# Antibody variants against a tail assembly chaperone

Target, the tail assembly chaperone: MPGIFYRRDMNPEEELRFYENLKRDLPGKERELKSMEQTMRGKKGAELDAIKRKAGTLAMEIGGMKNTIKAIKHKRGLK

Starting antibody Fv: VH: QVQLQQSGPRLVRPSQTLSLTCAISGDSVTSDLDYLSWIRQSPSRGLEWLGRTHIKIFGGNDYAVSVKSRITVNPDTSRNQFTLQLNSVTPEDTALYYCARERFDDDNGYVQYFDYWGQGTLVTVSS VL: QSALTQPASVSGSPGQSITISCTGTSSDVGFWLFVNWYQQHPDKAPKVLLYEVSKRPSGVSSRFSGSKSGNTASLTISGLQAEDQADYHCSSLDDSNRPVFGGGTKLTVL

Computed backbone of the complex, before any changes:
Amino acid sequence: MPGIFYRRDMNPEEELRFYENLKRDLPGKERELKSMEQTMRGKKGAELDAIKRKAGTLAMEIGGMKNTIKAIKHKRGLK
Amino acid sequence: QVQLQQSGPRLVRPSQTLSLTCAISGDSVTSDLDYLSWIRQSPSRGLEWLGRTHIKIFGGNDYAVSVKSRITVNPDTSRNQFTLQLNSVTPEDTALYYCARERFDDDNGYVQYFDYWGQGTLVTVSS
Amino acid sequence: QSALTQPASVSGSPGQSITISCTGTSSDVGFWLFVNWYQQHPDKAPKVLLYEVSKRPSGVSSRFSGSKSGNTASLTISGLQAEDQADYHCSSLDDSNRPVFGGGTKLTVL
């Protein structure tokens, strides 16, 4: 479940739409991660740990999105 | 210029917990998306990725299905030190254990590979 | 069992070129650009040789080249030297973005 699953049964139109959705959503997720990193300042103990867990999950999702975008881009010859 | 230094016991009894430590040092830039991964090697299975955790931020651990029920990468109580725990070991867990930095982002964009590896720790599980 | 298939061994003479294959599926090698090769000398940790199919890190000789077609990636070593005698491992990602490795190939330089 962590990260973005690429469905193997997508037709070319579905795959392109999935790719465009990932590209659309990625900048917002990157901004969210940076916001979490700033929020960690001045926090300690359980509160810091909770924010770190959320940030780690988000970072793994971002990594999966980036990997999938790059793979589809290359497969389809996209810009 | 990154070095990964491993430490931990080399002999573990069956049913006990294998615990290894990896310390990262050096002056190379590490991205928020980079991981510290654990990989083991045995003659029968070759290289086998076990799990990962982020180097710079906490959380988001990911584990191989084969060990998911028994593995923990503990939170880094030191910002550059990472611990592997593998519970309830059997002789099948005998292997050479490596930690490695997994690059996910570098100056050229998105990547994925292990650019620096620790020296390895041979762990024998035996009575 | 390894997720990616490599020949168990290959051999060549100094000066020759050899190729090591790494075959996966359409959900790993066939899908991802992230296909990597690692060189491992006896009693040493693996060292990254190529990443993203064909990219060389700084310090890796241009004698090492890589390619991919369909579900199969290839490492080619030209101008074979005695120092190239080592184990070679390929890797990629599975459909959950988790690393998977080939079984490894022992290269013998005759």
């Amino acid at each position: 479940m962590p990260g973005i699953f690429y469905r193997r049964d997508m037709n070319p139109e579905e795959e392109l739409r999935f790719y465009e959705n990932l590209k659309r959503d990625l900048p917002g997720k990157e901004r969210e991660l940076k916001s979490m990193e700033q929020t960690m300042r001045g926090k300690k103990g359980a509160e810091l740990d909770a924010i770190k867990r959320k940030a780690g999950t988000l970072a793994m999702e971002i990594g999966g999105m980036k990997n999938t975008i790059k793979a589809i881009k290359h497969k389809r010859g996209l810009k | 210029q990154v070095q990964l230094q491993q430490s931990g016991p080399r002999l573990v009894r069956p049913s006990q917990t294998l615990s290894l430590t990896c310390a990262i040092s050096g002056d190379s830039v590490t991205s928020d998306l980079d991981y510290l991964s654990w990989i083991r090697q045995s003659p029968s299975r070759g290289l086998e990725w076990l799990g990962r955790t982020h180097i710079k931020i906490f959380g988001g651990n990911d584990y191989a299905v084969s060990v998911k029920s028994r593995i923990t990468v503990n939170p880094d109580t030191s910002r550059n030190q990472f611990t592997l725990q593998l519970n309830s070991v059997t002789p099948e867990d005998t292997a050479l254990y490596y930690c490695a930095r997994e690059r996910f982002d570098d100056d050229n964009g998105y990547v994925q590979y292990f650019d620096y590896w620790g020296q390895g720790t041979l762990v024998t599980v035996s009575s | 069992q390894s997720a990616l298939t490599q020949p168990a061994s290959v051999s060549g003479s100094p000066g020759q070129s050899i190729t090591i294959s790494c075959t996966g599926t359409s959900s790993d090698v066939g899908f991802w650009l992230f296909v990597n090769w690692y060189q491992q000398h006896p009693d040493k940790a693996p060292k990254v040789l190529l990443y993203e199919v064909s990219k060389r890190p700084s310090g890796v000789s241009s004698r090492f080249s890589g390619s991919k077609s369909g579900n199969t990636a290839s490492l080619t070593i030209s101008g074979l030297q005695a120092e190239d005698q080592a184990d070679y491992h390929c890797s990629s990602l599975d459909d959950s973005n988790r690393p998977v490795f080939g079984g490894g190939t022992k290269l013998t330089v005759l």

The site was mostly helical. In the starting model, the heavy chain lay against target Leu33 and the stretch from Lys52 to Lys70, while the light chain covered target Asn67 to His74 and the loop residues Tyr6 and Arg8. Numbering is sequential along each chain rather than by an antibody scheme, and antibody residues are marked heavy or light. All structures and binding effects came from computation, not from measurement. Each variant was made from, and compared with, the best design so far, called the template.

## Variant 1

Light F31L + D95V was predicted to be advantageous and became the template. Light Leu31 kept the phenylalanine's contacts with target Tyr6 and Ala71. Light Val95 gave up a salt bridge to target Arg8 and only grazed Phe5 and Tyr6. Heavy Phe58 gained packing while heavy Leu33 and His54 lost some, so the contacts offered no clear explanation.

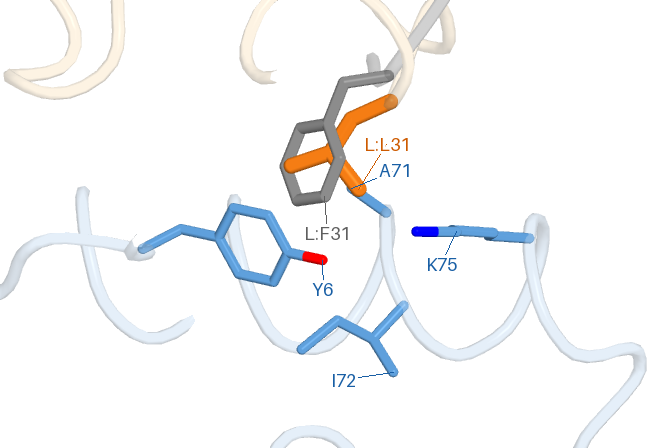
Light F31L beside target Tyr6 and Ala71, with the old side chain gray, the new one orange and target residues blue. Only one of the repeated predictions is pictured each time, with dashes for its possible hydrogen bonds; the text follows the consensus of the predictions, so the two can differ.

## Variant 2

Light L31I + L33E was predicted to be damaging. Light Ile31 held target Tyr6 but lost Ala71. Light Leu33 had rested against target Lys70, Ala71 and His74, whereas glutamate merely brushed His74. Both changes thinned the nonpolar cover around target Ala71, a plausible cause of the decline.

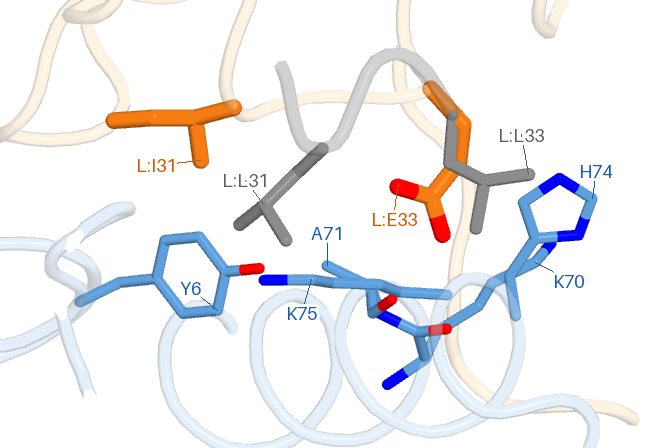
Light L31I + L33E near target Tyr6, Lys70, Ala71 and His74.

## Variant 3

The prediction for heavy I57T + light L33R was damaging. In the template, heavy Ile57 met target Glu37, and light Leu33 covered target Lys70, Ala71 and His74. The variant could not be placed reliably, leaving its contacts unknown. Arginine may have been repelled by target Lys70, and threonine offered less nonpolar surface.

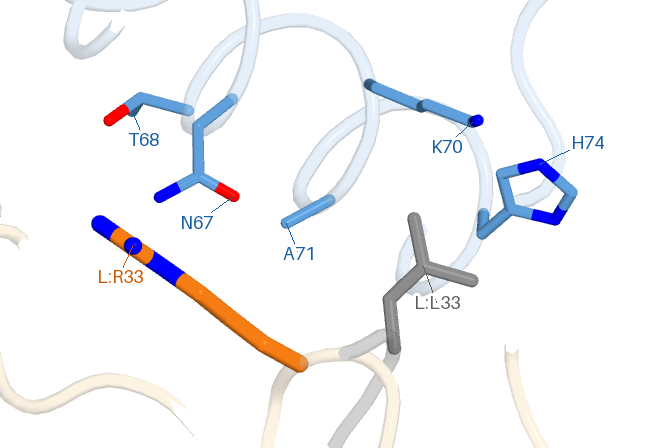
Light L33R, laid onto the template's pose, near target Lys70, Ala71 and His74.

## Variant 4

Heavy G59N + light N97S was predicted to be severely damaging. Heavy Gly59 had made a backbone-to-backbone hydrogen bond with target Lys52, and light Asn97 a hydrogen bond with target Asn67. No dependable binding geometry emerged. Glycine may have allowed a backbone shape that asparagine disfavored, or serine may have been too short to reach its partner.

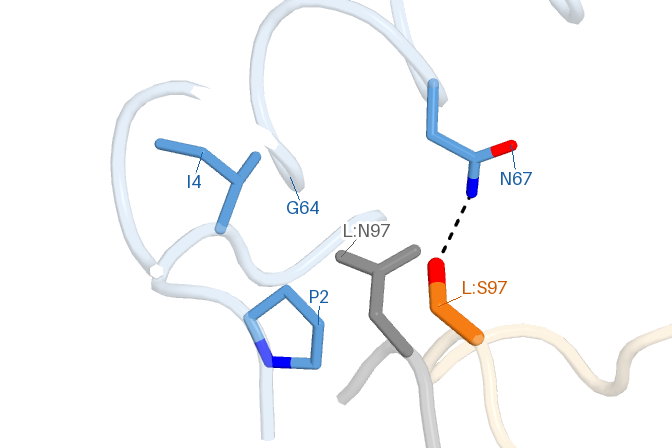
Light N97S with target Gly64 and Asn67.

## Variant 5

Together, heavy Y35M + H54Q were predicted to be damaging. The original rings had lain against target Met60 and Gly56, respectively. The variant's placement was uncertain, but flexible side chains might have covered this helix face less well than flat, rigid rings.

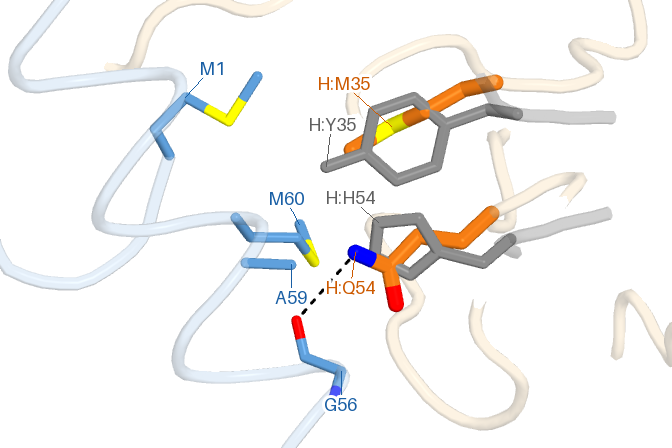
Heavy Y35M + H54Q near target Gly56, Ala59 and Met60.

## Variant 6

A severely damaging effect was predicted for heavy G59A + light R98L. Light Arg98 had no consistent target contact, while heavy Gly59 had bonded to the backbone of target Lys52. As with the asparagine replacement, no trustworthy pose resulted. This suggested that heavy position 59 had little tolerance for a side chain, although neither substitution was tested alone.

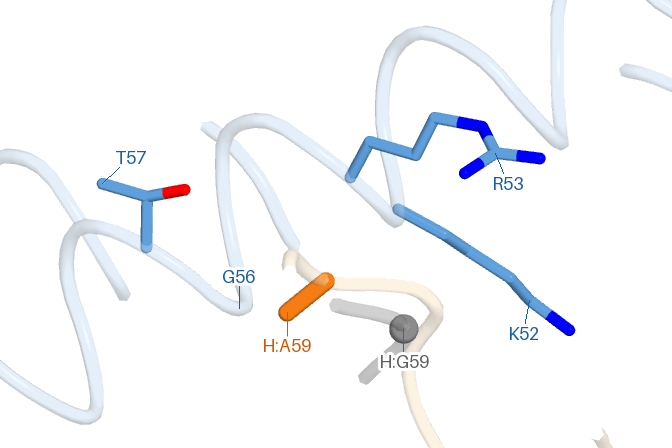
Heavy G59A beside target Lys52, Arg53, Gly56 and Thr57.

## Variant 7

Heavy N108D + Q112F was predicted to be highly advantageous and was carried forward as the template. Neither original CDR-H3 residue had engaged the target consistently. Heavy Phe112 now packed against target Asn67, and heavy Asp108 just reached target Lys70, which lost its backbone hydrogen bond with heavy Tyr110. Added aromatic surface and a complementary charge may both have helped.

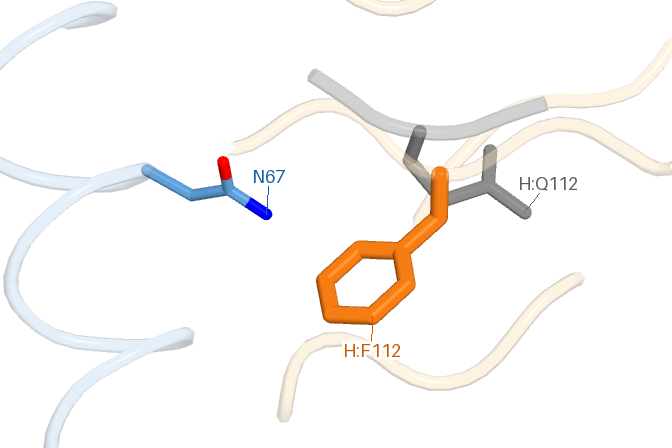
Heavy Q112F next to target Asn67.

## Variant 8

Light S26R + R98K came out as severely damaging in the prediction. Light Ser26 had grazed target Arg8, and light Arg98 had packed against target Met1 in this template. Neither replacement kept a stable contact, and light Asp28 also lost its packing against target Arg8. Repulsion between the arginines or release of the target's N-terminus could have been responsible.

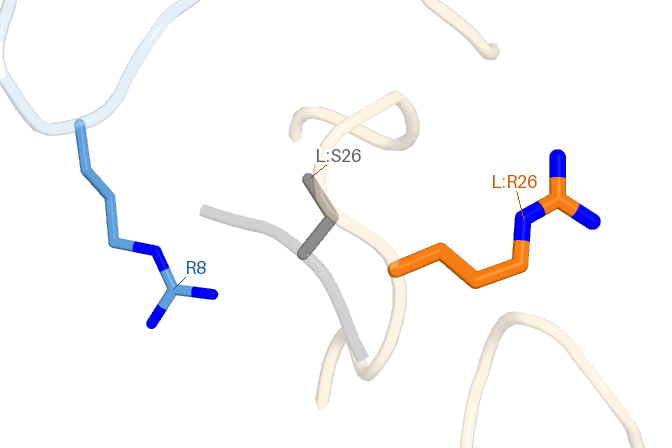
Light S26R near target Arg8.

## Variant 9

Heavy D32S + light V95S was predicted to be damaging. Heavy Ser32 replaced a like-charge encounter with target Glu37 by a hydrogen bond, which looked favorable. However, light Ser95 only skimmed target Tyr6, where valine had packed, and light Asp28 lost its packing against target Arg8. Looser contact with this loop may have outweighed the electrostatic relief.

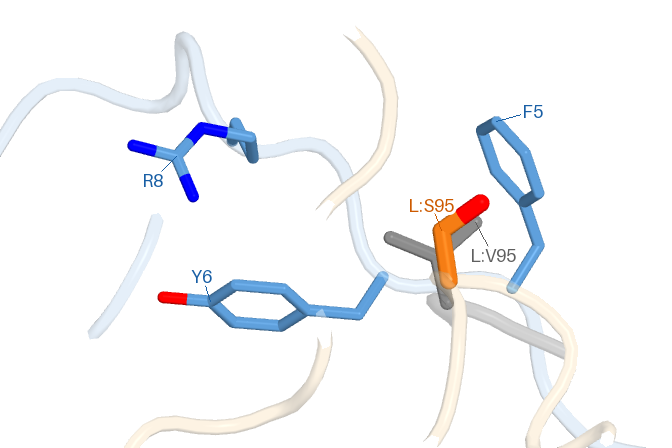
Light V95S with target Phe5, Tyr6 and Arg8.

## Variant 10

Light S26E + L33Y was predicted to be tolerated, with essentially no change, so the template stayed. Light Tyr33 preserved packing against target Lys70 and His74 and added Ala71, suggesting room for a ring. Light Glu26 lost the faint contact with target Arg8, so that loss alone was unlikely to explain variant 8.

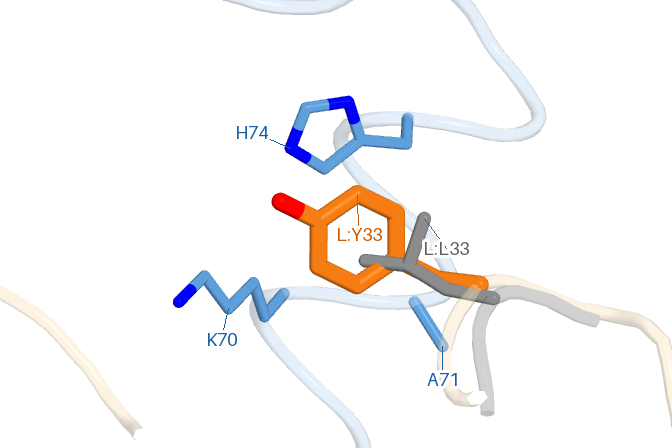
Light L33Y beside target Lys70, Ala71 and His74.

## Variant 11

For heavy Y110S + light W32Y, the predicted effect was severely damaging. Heavy Tyr110 had leaned on target Lys66, while light Trp32 had no persistent contact in the template. The complex could not be modelled with confidence. Losing a ring against the lysine's hydrocarbon stem was one possible cause, though the tryptophan might also have supported its own loop.

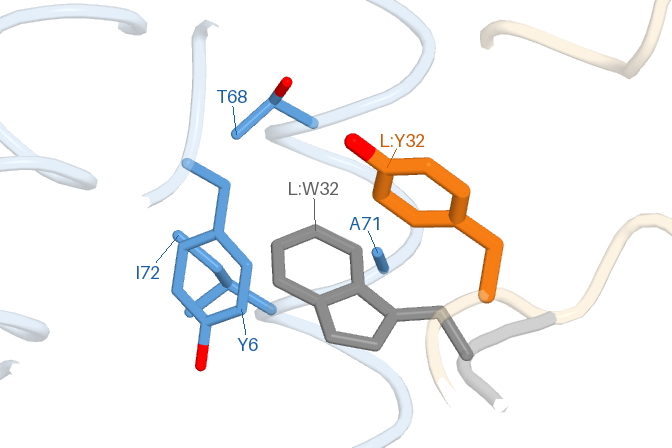
Light W32Y near target Tyr6, Thr68, Ala71 and Ile72.

## Variant 12

Heavy I57F + F104G was predicted to be advantageous and became the template. Heavy Ile57 had contacted only target Glu37, but phenylalanine spread across target Leu33, Glu37, Met40, Ala55, Gly56 and Ala59. This largely nonpolar patch plausibly suited the broader side chain. Heavy position 104 had no stable contact before or after, though glycine could have acted through loop shape.

Polar contacts appeared too: heavy Lys56 formed a salt bridge with target Glu37, and hydrogen bonds joined heavy Thr77 to target Lys52 and light Asn97 to target Thr68.

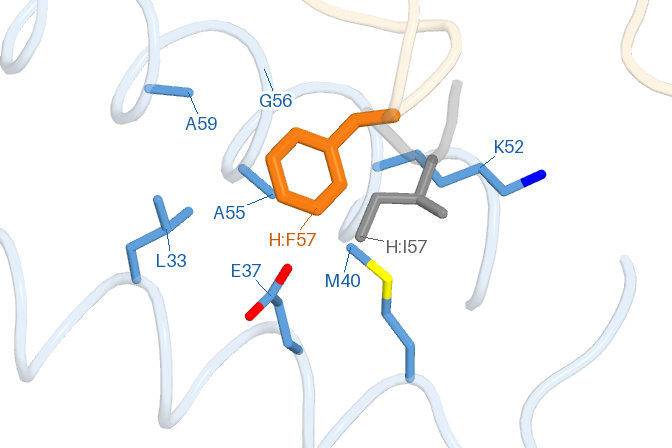
Heavy I57F among target Leu33, Glu37, Met40, Ala55 and Ala59.

## Variant 13

Heavy G60A + light L31G was predicted to be severely damaging. Heavy Gly60 had skimmed the target helix from Lys52 to Met60, and alanine now pressed against target Thr57. Light Gly31 lost leucine's slight contact with target Ala71. The hydrogen bonds to target Lys52 and Thr68 disappeared, as did the packing of heavy His54 against target Gly56, suggesting that the antibody had shifted.

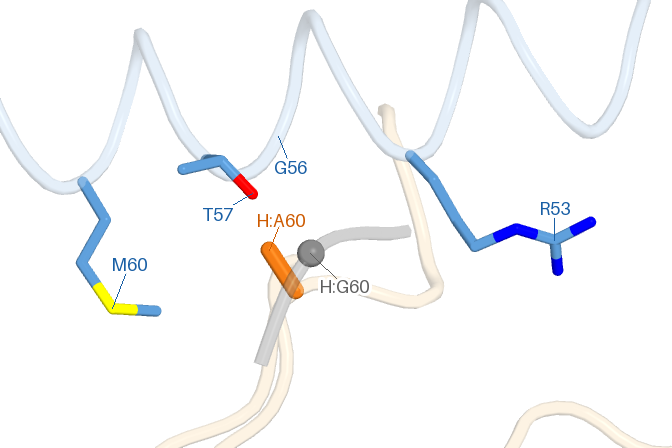
Heavy G60A beside target Arg53, Gly56, Thr57 and Met60.

## Variant 14

The pair light L33W + S96T was predicted to be tolerated but neutral, and was not kept. Light Trp33 covered target Lys70 and His74 as leucine had. Light Thr96 still brushed target Met1 but no longer Phe5, and heavy Phe112 gained contact with target Gly63. The extra bulk apparently added little.

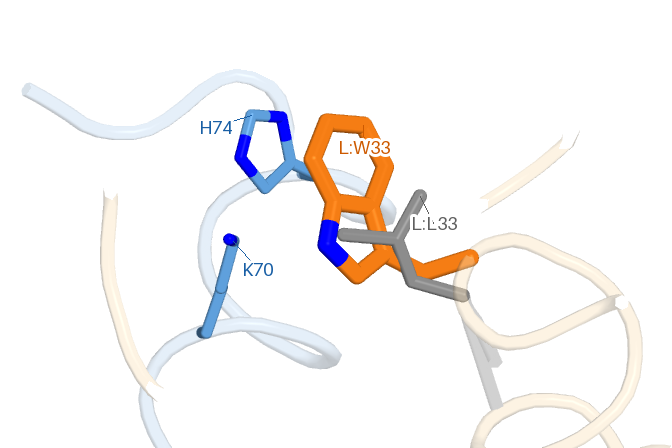
Light L33W with target Lys70 and His74.

## Variant 15

Heavy G60A + light V95I gave a damaging prediction. Heavy Ala60 packed against target Gly56, Thr57 and Met60, which glycine had only skimmed, while light Ile95 lost valine's packing against target Tyr6 and Arg8. The same links to target Lys52, Gly56 and Thr68 vanished as in variant 13. This repetition suggested that the added methyl group at heavy position 60 acted as a wedge, making local contacts at the expense of others.

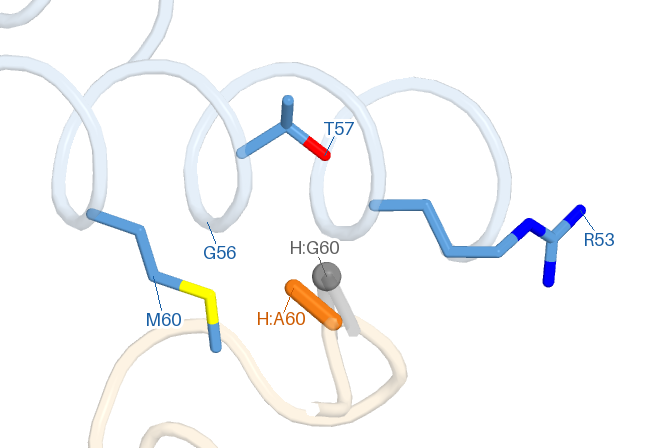
Heavy G60A near target Gly56, Thr57 and Met60.

## Variant 16

Heavy Y35I + D108Q was predicted to be severely damaging. Heavy Ile35 still reached target Met60, but the salt bridge from heavy Asp108 to target Lys70 dwindled to a glancing contact with neutral glutamine. Heavy His54 also lost target Gly56, and light Asn97 its bond to target Thr68, despite gains by heavy Leu33 and Phe58. The missing charge was a likely contributor, though the lost ring could also have mattered.

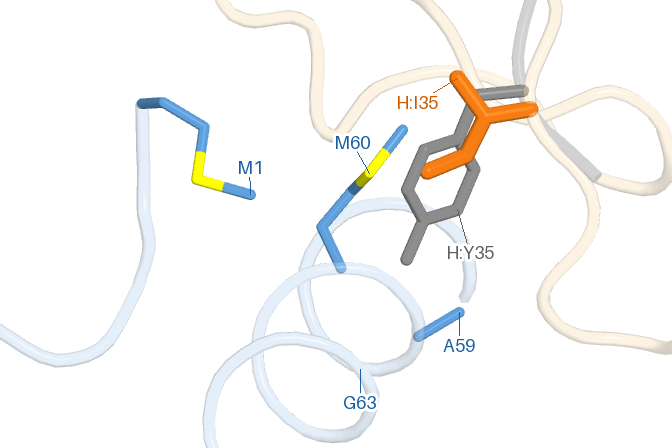
Heavy Y35I beside target Ala59, Met60 and Gly63.

## Variant 17

Heavy V111I + light S96A was predicted to be tolerated, with no appreciable difference, and the template stood. Heavy Ile111 packed against target Lys70, whereas valine had grazed Asn67. Light Ala96 exchanged faint contacts with target Met1 and Phe5 for one with Ile4. Both positions seemed to accept conservative changes.

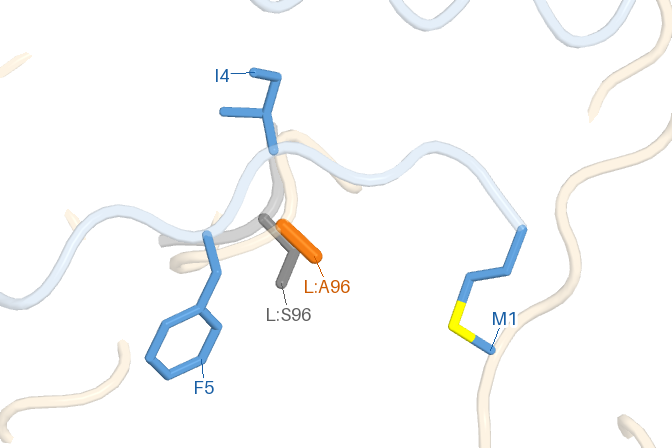
Light S96A near target Met1, Ile4 and Phe5.

## The final design

Variant 12 was the best overall, carrying light F31L + D95V and heavy I57F + F104G + N108D + Q112F. Together these were predicted to be highly advantageous over the start, and the interface was modelled with confidence.

Final sequences: VH: QVQLQQSGPRLVRPSQTLSLTCAISGDSVTSDLDYLSWIRQSPSRGLEWLGRTHIKFFGGNDYAVSVKSRITVNPDTSRNQFTLQLNSVTPEDTALYYCARERGDDDDGYVFYFDYWGQGTLVTVSS VL: QSALTQPASVSGSPGQSITISCTGTSSDVGLWLFVNWYQQHPDKAPKVLLYEVSKRPSGVSSRFSGSKSGNTASLTISGLQAEDQADYHCSSLDVSNRPVFGGGTKLTVL

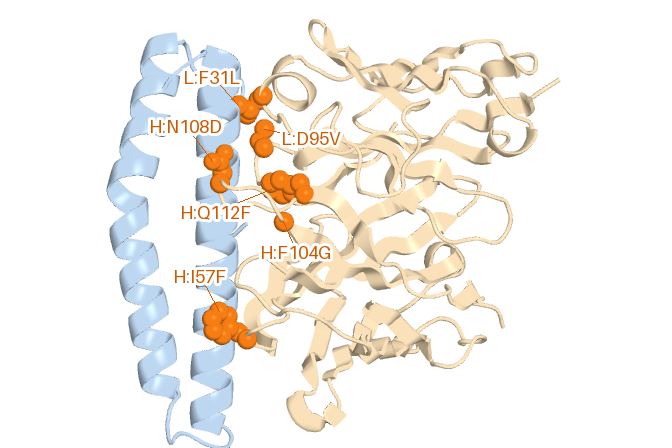
The whole final complex, with the target pale blue, the antibody pale orange and side chains that differ from the start as orange spheres.

## What the predictions favored

Because mutations came in pairs, preferences at single positions remained inferences.

On the heavy chain, the predictions favored an aromatic Phe57 over the patch around target Leu33, Met40 and Ala55, with the rings of heavy Tyr35 and His54 against target Met60 and Gly56. Around target Asn67 they favored heavy Tyr110 and Phe112, although the latter's direct contact did not persist in the final model. On the light chain, they favored Leu31, a compact nonpolar Val95 against target Tyr6, and a hydrogen-bonding Asn97. Light position 33 accepted leucine, tyrosine or tryptophan over target Lys70 and His74.

The favored design also matched charges: heavy Asp108 and light Glu52 with target Lys70, heavy Lys56 with target Glu37, and light Asp28 with target Arg8.

The predictions argued against charged residues at light position 33, added positive charge near target Arg8, loss of the acid at heavy position 108, and side chains in place of heavy Gly59 or Gly60, where the loop ran close to the target helix.